# A Helical Minibinder Against Acyl Carrier Protein 2

The starting design was a 78-residue minibinder that lay with its second and third helices against acyl carrier protein 2 (modular protein) from *Cupriavidus oxalaticus*. Every structure and binding effect described here was predicted by computation, not measured.

Target sequence: MPPMVPLTVPPMAPSRPRPDGRGASLVTDSIKLVGMAMTHDEIFARIAAVLQDSFEIDADRIRPEARLYEDLDIDSIDAVDLLVKLKPMLDKPLKPEQFKSVRTIEDVVQALALLIDSDSAATA

Starting design: MSEEELRKEIERLLEELSEKAEKVGGGPFVAKEIKRIKDYLPEIEKTSKDKKEKLELLIVFLEREIEELEEEIKELEN

This is the structural model for those sequences.
């Protein structure tokens, strides 16, 4: 019985050619469909990043129940700026009426989540 | 709505805000806010991005403030 060891070893030595991966564009389309379902925590993290970077608010003040004006000193103009800075996470226009009752960070999270999830009003 | 129509609506809402604030003795506080908004409007016009969204959001927040004042006026008139 000839030792098959040399033949077994050579198939392992040449790594399989790596596909160039350029066909991943189809996978990108699938990821985009999944990406439209952002989680509450992902939305909150985006808001927290903007509050820290643009408004210099300490991370320990950034809680869901924090009120934008009373607790974080974010006035109406600052709130407009905040929401526009968050717009790139959407693939659709803002719906301003959904932000009318926004008082807390959690209110912003909920309004953005509704925009990301909801198109059913347009189909009615 | 066009950006010009949105800007005209903001100016109308600012006037309404001022008038209603006078009825409840809030004129001085509201005058500061109106000035800040009037100073902000030229900044919005200078940007080529997000003008419409900024104007629409500002309208929404002004309407909320006016509704709060309307509730106060209603209490005084009843």
């Amino acid at each position: 019985m000839p030792p098959m060891v040399p033949l077994t070893v050579p198939p392992m030595a040449p790594s399989r050619p790596r596909p160039d991966g350029r066909g991943a564009s189809l996978v990108t389309d699938s990821i985009k469909l999944v990406g439209m379902a952002m989680t509450h925590d992902e939305i909150f993290a985006r808001i927290a990043a903007v509050l820290q970077d643009s408004f210099e608010i300490d991370a320990d003040r950034i809680r869901p129940e924090a009120r934008l004006y009373e607790d974080l000193d974010i006035d109406s103009i600052d709130a407009v700026d905040l929401l526009v800075k968050l717009k790139p996470m959407l693939d659709k226009p803002l719906k301003p009426e959904q932000f009318k009752s926004v008082r807390t960070i959690e209110d912003v999270v909920q309004a953005l989540a509704l925009l990301i999830d909801s198109d059913s009003a347009a189909t009615a | 709505m066009s950006e010009e129509e949105l800007r005209k609506e903001i100016e109308r809402l600012l006037e309404e805000l001022s008038e209603k604030a006078e009825k409840v003795g809030g004129g001085p506080f509201v005058a500061k806010e109106i000035k800040r908004i009037k100073d902000y409007l030229p900044e919005i016009e200078k940007t080529s991005k997000d003008k419409k969204e900024k104007l629409e959001l500002l309208i929404v927040f002004l309407e909320r403030e006016i509704e709060e004042l309307e509730e106060e006026i209603k209490e005084l008139e009843n």

On the binder's third helix, Leu57 and Phe61 rested against a nonpolar patch around target Val80 and Leu83, while Arg64 and Glu68 lay near target Arg103. On the second helix, Ile37 and Tyr40 covered target Ile77, and Arg36 formed a salt bridge with target Asp75. Asp50, in the connecting loop, paired with target Lys87. This design served as the first lead.

## Trial 1: Arg64→Ile

The third-helix mutation Arg64→Ile was computed to be favorable. Arginine had leaned on target Lys100 and hydrogen-bonded to the backbone of target Val102, but it also held a positive charge near target Arg103. Isoleucine gave up the hydrogen bond and packed against target Lys100 and Val102. Relief of repulsion, together with nonpolar packing, probably outweighed the lost bond. Elsewhere, binder Arg36 gained a salt bridge to target Asp78. The variant became the current lead.

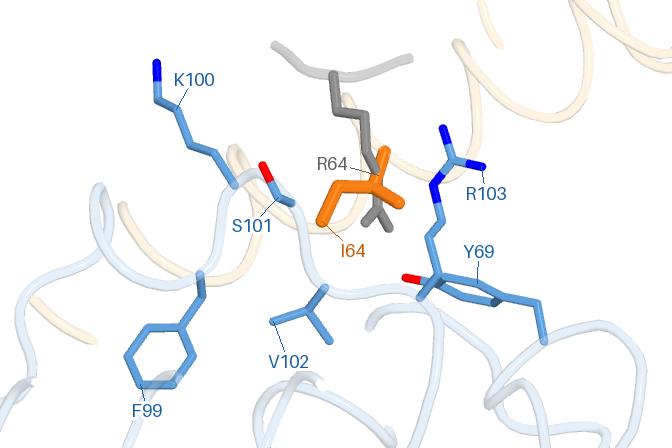
Arg64→Ile beside target Lys100, Val102 and Arg103, with the old side chain in gray, the new one in orange and target residues in blue. Each close-up shows one of several predicted models, with close polar atoms joined by dashes; only those that persist from model to model count as bonds in the text.

## Trial 2: Arg36→Phe, Lys54→Arg and Glu65→Phe

Together, Arg36→Phe, Lys54→Arg and Glu65→Phe were computed to be strongly unfavorable. In the current lead, Arg36 paired with target Asp75 and Asp78, Lys54 touched target Val84, and Glu65 met target Tyr69 and hydrogen-bonded to target Ser76. The variant could not be placed reliably on the target. Phenylalanine can supply neither the salt bridges nor that hydrogen bond, which suggested a cause, although no single mutation could be blamed.

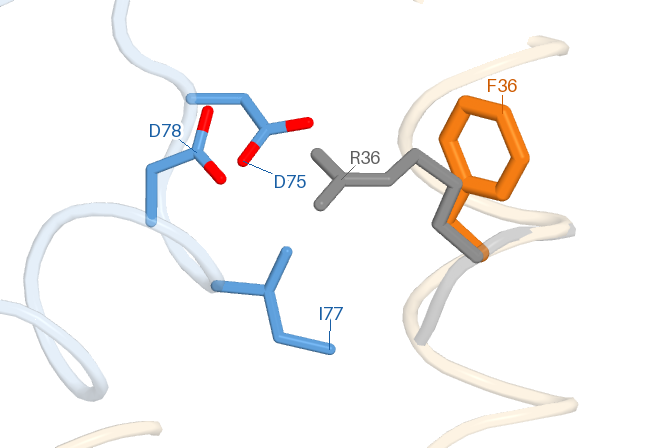
Arg36→Phe near target Asp75, Ile77 and Asp78, with the variant superimposed on the earlier pose.

## Trial 3: Ile37→Val

Ile37→Val, on the second helix, was computed to be roughly neutral. Valine kept the contact with target Ile77 despite having one carbon fewer, and binder Leu58 now reached that residue too. Either branched nonpolar side chain apparently sufficed. The current lead retained isoleucine.

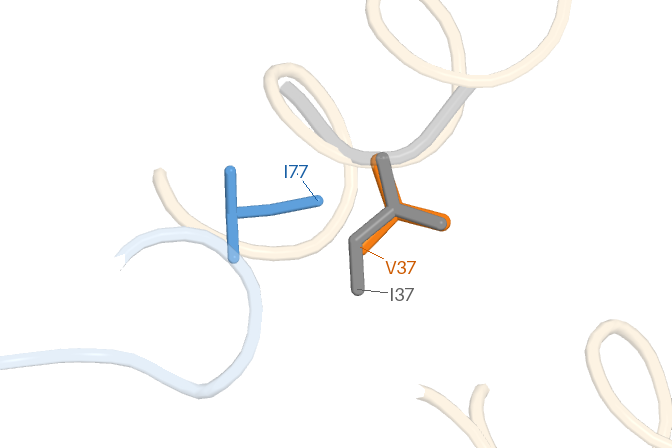
Ile37→Val beside target Ile77.

## Trial 4: Arg36→Trp

The effect of Arg36→Trp was computed to be highly unfavorable. Arginine had lain along target Ile77 while its charged tip engaged target Asp75 and Asp78; tryptophan only grazed the target's Asp75. A large, neutral ring seemed a poor substitute for a flexible cation beside these carboxylates, and the mutation was dropped.

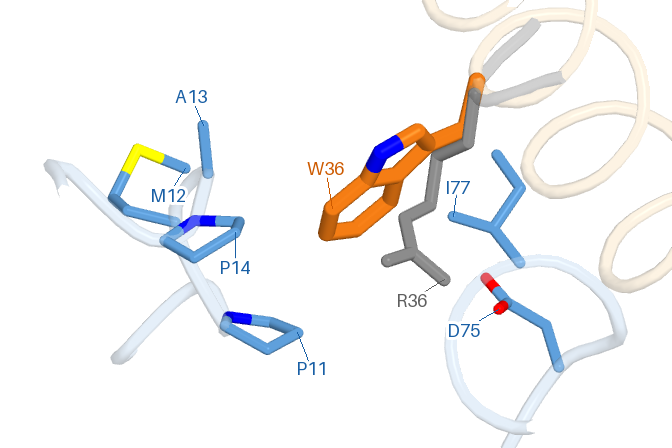
Arg36→Trp with target Asp75, Ile77 and Pro11 through Pro14, the old binder superimposed on the new pose.

## Trial 5: Glu33→Lys

A charge reversal on the second helix, Glu33→Lys, was computed to be unfavorable. Glutamate had sat close to the like charge of target Asp75, but it also hydrogen-bonded to target Ser76, including its backbone. Lysine found no lasting contact, even with the aspartate. The hydrogen bonds were probably worth more than the repulsion cost, and Glu33 stayed.

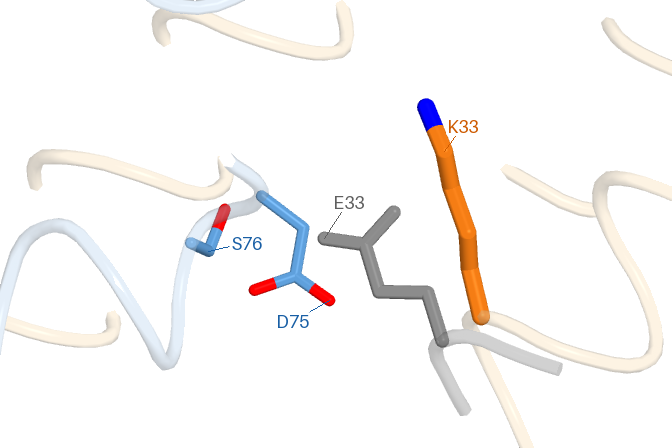
Glu33→Lys with target Asp75 and Ser76.

## Trial 6: Glu53→Leu

Glu53→Leu, early in the third helix, was computed to make little difference. Glutamate had formed a salt bridge with target Lys87 and a hydrogen bond to the backbone of target Leu94. Leucine instead nestled against target Lys87, Leu94 and Pro96. Polar bonds appeared to have been traded for packing of similar value, and the current lead was unchanged.

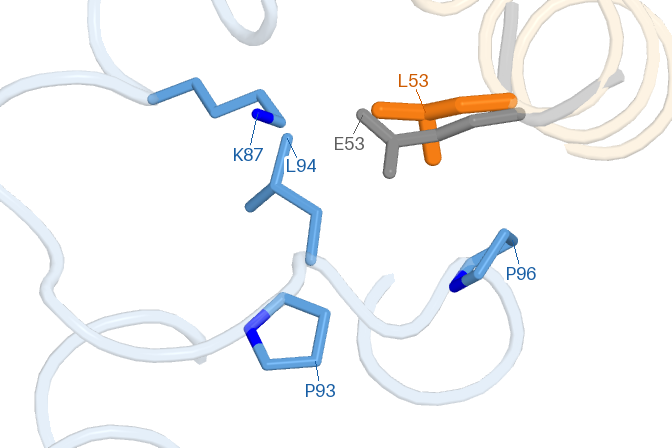
Glu53→Leu among target Lys87, Pro93, Leu94 and Pro96.

## Trial 7: Phe61→Lys

Phe61→Lys was computed to be severely unfavorable. From the middle of the third helix, the aromatic ring had contacted target Ser76, Ala79, Leu83 and Val102. Of these, lysine kept only the serine. The binder shifted, bringing its Tyr40 and Lys54 to target Asp81 while its Glu33 lost the backbone hydrogen bond to target Ser76. A slender, charged side chain was probably unable to fill this largely nonpolar site.

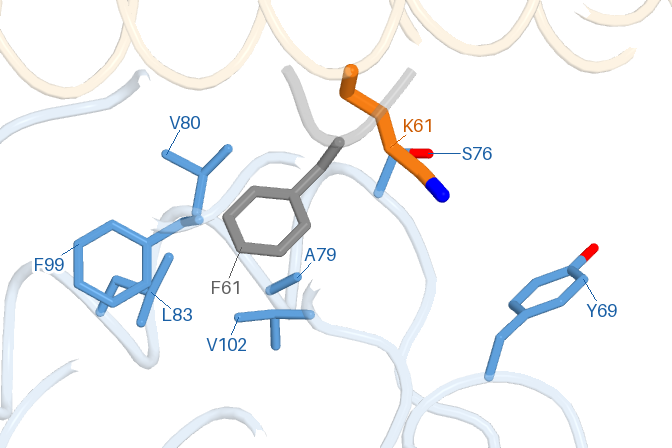
Phe61→Lys with target Ser76, Ala79, Leu83, Val102 and their neighbors.

## Trial 8: Asp50→Glu

The loop mutation Asp50→Glu was computed to be essentially neutral. Both acids formed a salt bridge with target Lys87, and the longer glutamate also lay against it. That extra contact seemed to add little, so aspartate remained in the current lead.

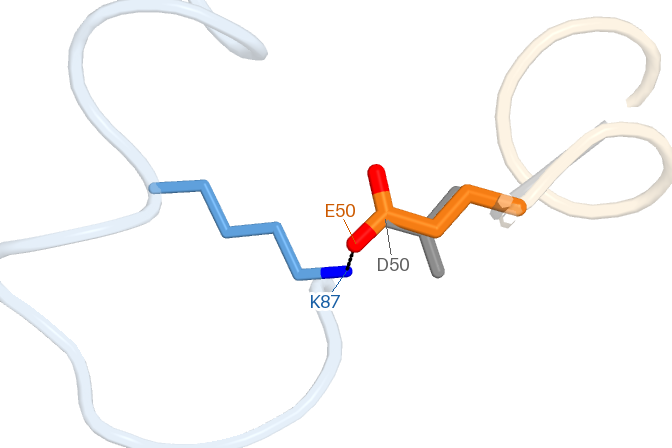
Asp50→Glu beside target Lys87.

## Trial 9: Asp50→Glu, Glu56→Tyr and Leu57→Arg

The combination of Asp50→Glu, Glu56→Tyr and Leu57→Arg was computed to be strongly unfavorable, and no dependable bound arrangement emerged. In the current lead, Glu56 touched target Pro96, and Leu57 sat among target Val80, Leu83, Leu94 and Pro96. Since Asp50→Glu had been neutral alone, suspicion fell on the other two mutations. A charge in the leucine's hydrophobic site was the likelier cause, though this trial did not isolate it.

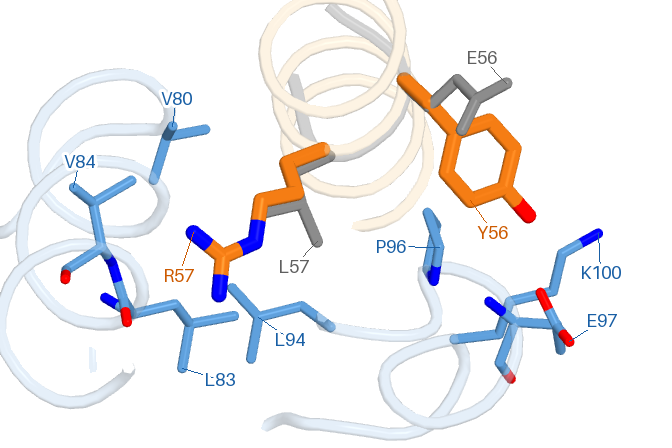
Leu57→Arg and Glu56→Tyr near target Val80, Leu83, Leu94 and Pro96, with the variant superimposed on the earlier pose.

## Trial 10: Glu68→Ile

Farther along the third helix, Glu68→Ile was computed to be favorable. Glutamate had made a salt bridge with target Arg103 while lying near the like charge of target Glu70. Isoleucine packed against both residues and against target Tyr69. Binder Glu67 also lost a salt bridge to target Arg103, and binder Glu72 no longer approached target Glu70. As at position 64, a nonpolar side chain seemed to suit a surface where a charge met both attraction and repulsion. Ile68 joined Ile64 in the current lead.

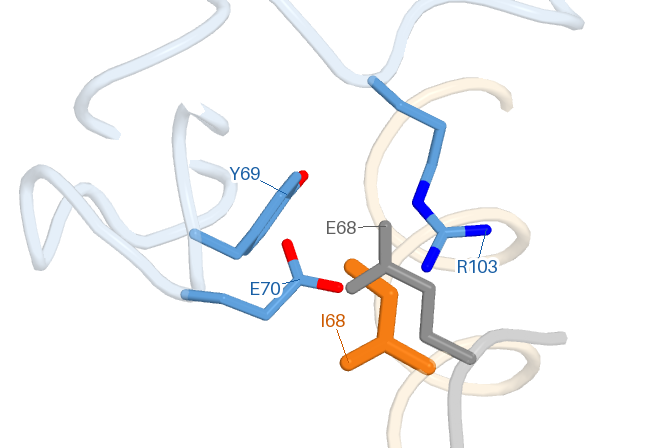
Glu68→Ile with target Tyr69, Glu70 and Arg103.

## Trial 11: Leu58→Asp

Leu58→Asp was computed to be very unfavorable. The third-helix leucine had rested on target Ser76 and Val80, whereas the variant had no trustworthy position on the target. Burying a carboxylate there would presumably strip it of water without providing a positive partner, although no new contacts were available to confirm this.

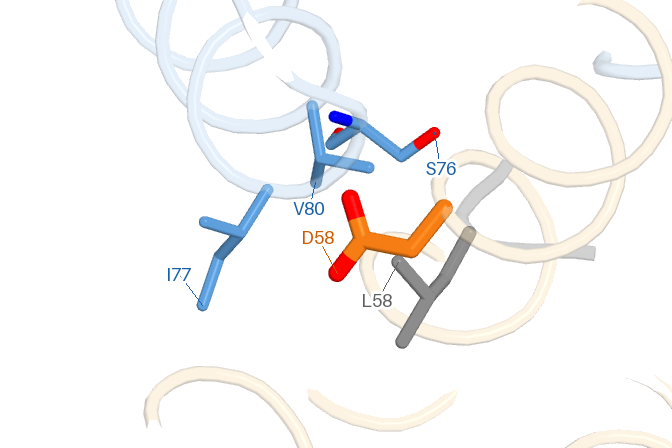
Leu58→Asp near target Ser76, Ile77 and Val80, with the variant superimposed on the earlier pose.

## Trial 12: Ile64→Ala

The truncation Ile64→Ala was computed to be unfavorable. Isoleucine had spanned target Tyr69, Lys100 and Val102, while alanine merely brushed the first two. Because both side chains are uncharged, the comparison suggested that position 64 needed enough bulk to reach the target as well as freedom from repulsion. Ile64 was kept.

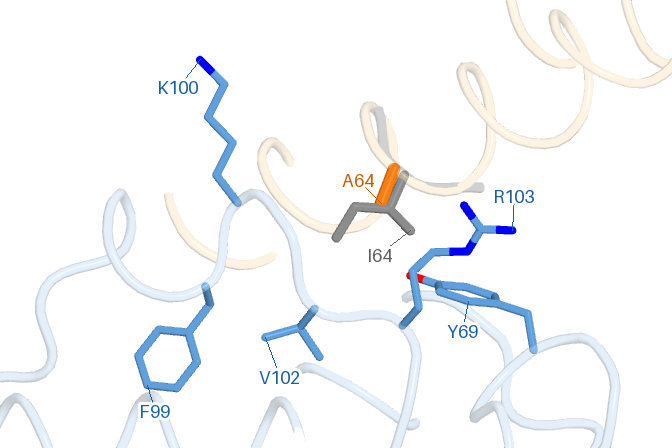
Ile64→Ala with target Tyr69, Lys100, Val102 and their neighbors.

## Trial 13: Glu65→Tyr

For Glu65→Tyr, the computed effect was unfavorable. Tyrosine preserved the packing against target Tyr69 but lost glutamate's hydrogen bond to target Ser76. The backbone of binder Phe61 also lost its hydrogen bond to that serine. The bulky ring may have disturbed the polar network around it, and the mutation was not retained.

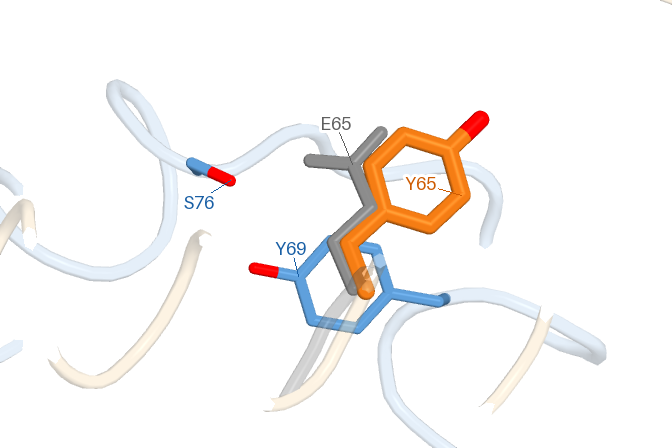
Glu65→Tyr beside target Tyr69 and Ser76.

## Trial 14: Glu43→Met, Glu53→Leu and Glu65→His

Together, Glu43→Met, Glu53→Leu and Glu65→His were computed to be favorable. Position 43, on the second helix, made no persistent target contact before or after. Leu53 again exchanged polar bonds for packing against target Lys87, Leu94 and Pro96. His65 stayed against target Tyr69 and lost the hydrogen bond to target Ser76, but unlike tyrosine it left the binder's Phe61 backbone bond intact. Binder Phe29 gained contact with target Asp73, and binder Lys54 with target Val80.

The contacts did not single out a cause, and Glu53→Leu alone had been neutral in an earlier lead. Removing three negative charges may have helped beside the target's acidic residues. All three mutations entered the current lead.

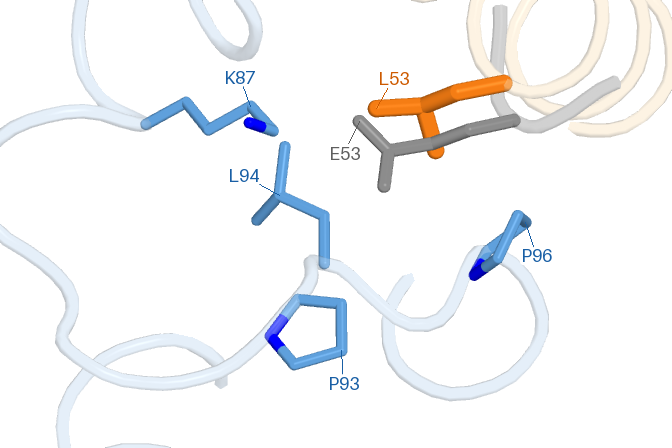
Glu53→Leu with target Lys87, Pro93, Leu94 and Pro96.

## Trial 15: Arg36→Met

Arg36→Met was computed to be sharply unfavorable. Methionine only skimmed target Asp75 and Ile77, and the salt bridges to target Asp75 and Asp78 disappeared. Binder Phe29 also lost its contacts with target Asp73 and Asp75. With a flexible neutral chain faring poorly, as the rigid tryptophan had, arginine's charge appeared to be the important property.

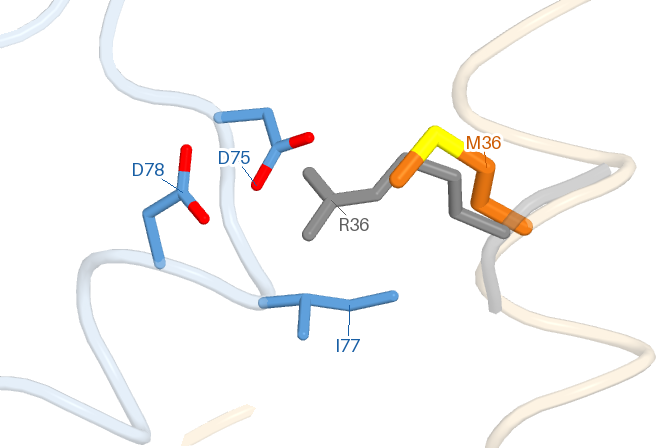
Arg36→Met near target Asp75, Ile77 and Asp78.

## Trial 16: Leu53→Ile, Glu56→Tyr and Phe61→Val

A variant carrying Leu53→Ile, Glu56→Tyr and Phe61→Val was computed to be highly unfavorable. Ile53 kept target Pro96 but lost target Lys87 and Leu94, while Tyr56 touched that proline as glutamate had. Val61 retained target Ser76 and Ala79 but fell short of target Leu83 and Val102, and the backbone hydrogen bonds at this position were gone. Thinner packing at binder positions 53 and 61 was a plausible explanation, though their shares could not be separated.

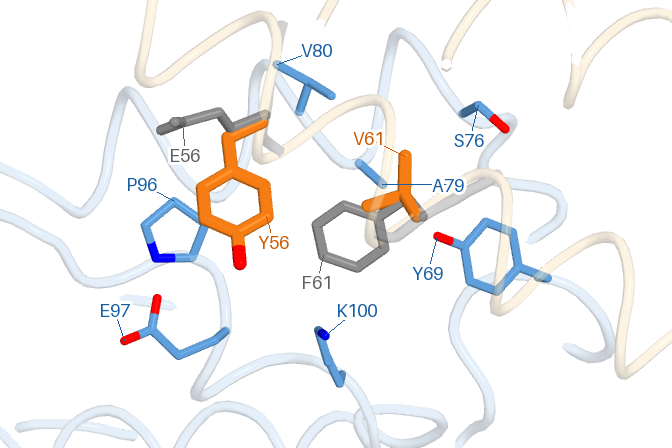
Phe61→Val and Glu56→Tyr with target Tyr69, Ser76, Ala79, Pro96 and their neighbors.

## Trial 17: Ile37→Arg, Leu57→Asn and Phe61→His

The joint effect of Ile37→Arg, Leu57→Asn and Phe61→His was computed to be strongly unfavorable. The original side chains had covered much of the target's nonpolar surface, including its Ile77, Ala79, Val80, Leu83 and Pro96. With all three made polar or charged, no convincing complex was predicted. Loss of hydrophobic complementarity was the probable reason, but it could not be assigned to one position.

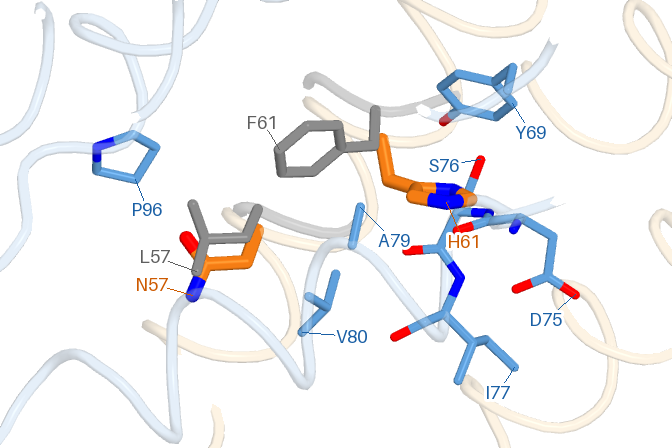
Phe61→His and Leu57→Asn near target Ser76, Ala79, Val80 and Pro96, with the variant superimposed on the earlier pose.

## Trial 18: Asp50→Gly

Asp50→Gly was computed to have no appreciable effect. Aspartate had touched target Lys87 and formed a salt bridge with it, whereas glycine made no stable contact. Taken with the neutral glutamate substitution, this suggested that the loop's ion pair contributed little, perhaps because water competed for both charges. The current lead kept Asp50.

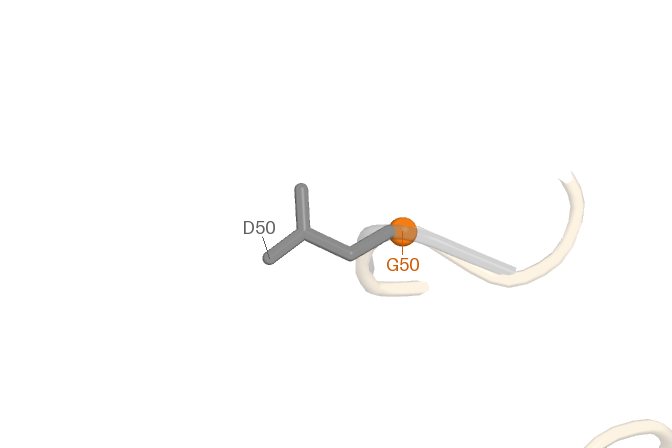
Asp50→Gly with the old binder superimposed on the new pose and no target residue near enough to be drawn.

## Trial 19: Leu57→Ala

Leu57→Ala was computed to be unfavorable by a wide margin. Leucine had bridged target Val80, Leu83 and Pro96. With alanine the binder shifted, the small side chain met target Leu83 and Val84, and binder Phe29 and Glu33 lost their packing against target Asp75. Nonpolar character alone appeared insufficient: leucine's size probably helped to hold both helices in place on the target.

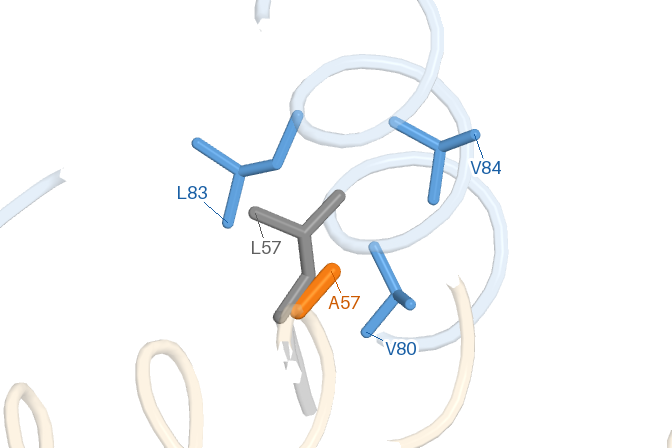
Leu57→Ala with target Val80, Leu83 and Val84, the old binder superimposed on the new pose.

## The resulting design

The best design overall was the lead established in trial 14. It carried Glu43→Met, Glu53→Leu, Arg64→Ile, Glu65→His and Glu68→Ile. It was computed to be far more favorable than the start, and its interface was predicted with confidence.

Final design: MSEEELRKEIERLLEELSEKAEKVGGGPFVAKEIKRIKDYLPMIEKTSKDKKLKLELLIVFLEIHIEILEEEIKELEN

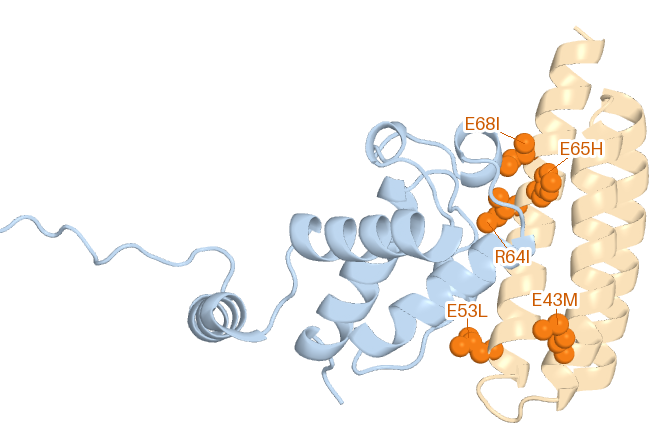
The whole final complex, with the target in pale blue, the binder in pale orange and side chains that differ from the start as orange spheres.

## What the target asked of a binder

The predictions favored a substantial hydrophobic center on the binder's third helix, with Leu57, Leu58 and Phe61 covering the surface around target Ala79, Val80 and Leu83. Farther along, they preferred isoleucine to the original charged residues at positions 64 and 68, facing target Tyr69 and its charged neighbors. On the second helix they favored specific polar partners: Arg36 for target Asp75 and Asp78, and Glu33 for target Ser76.

Other binder positions allowed more freedom. Position 37 accepted isoleucine or valine, position 50 an acid or glycine, and position 53 glutamate or leucine. Met43 and His65 were supported only as part of a combination.

The changes to avoid, according to the predictions, were placing a charge in the hydrophobic center, shrinking Leu57 or Ile64 to alanine, replacing Arg36 with a neutral residue, reversing the charge of Glu33, and putting tyrosine at position 65.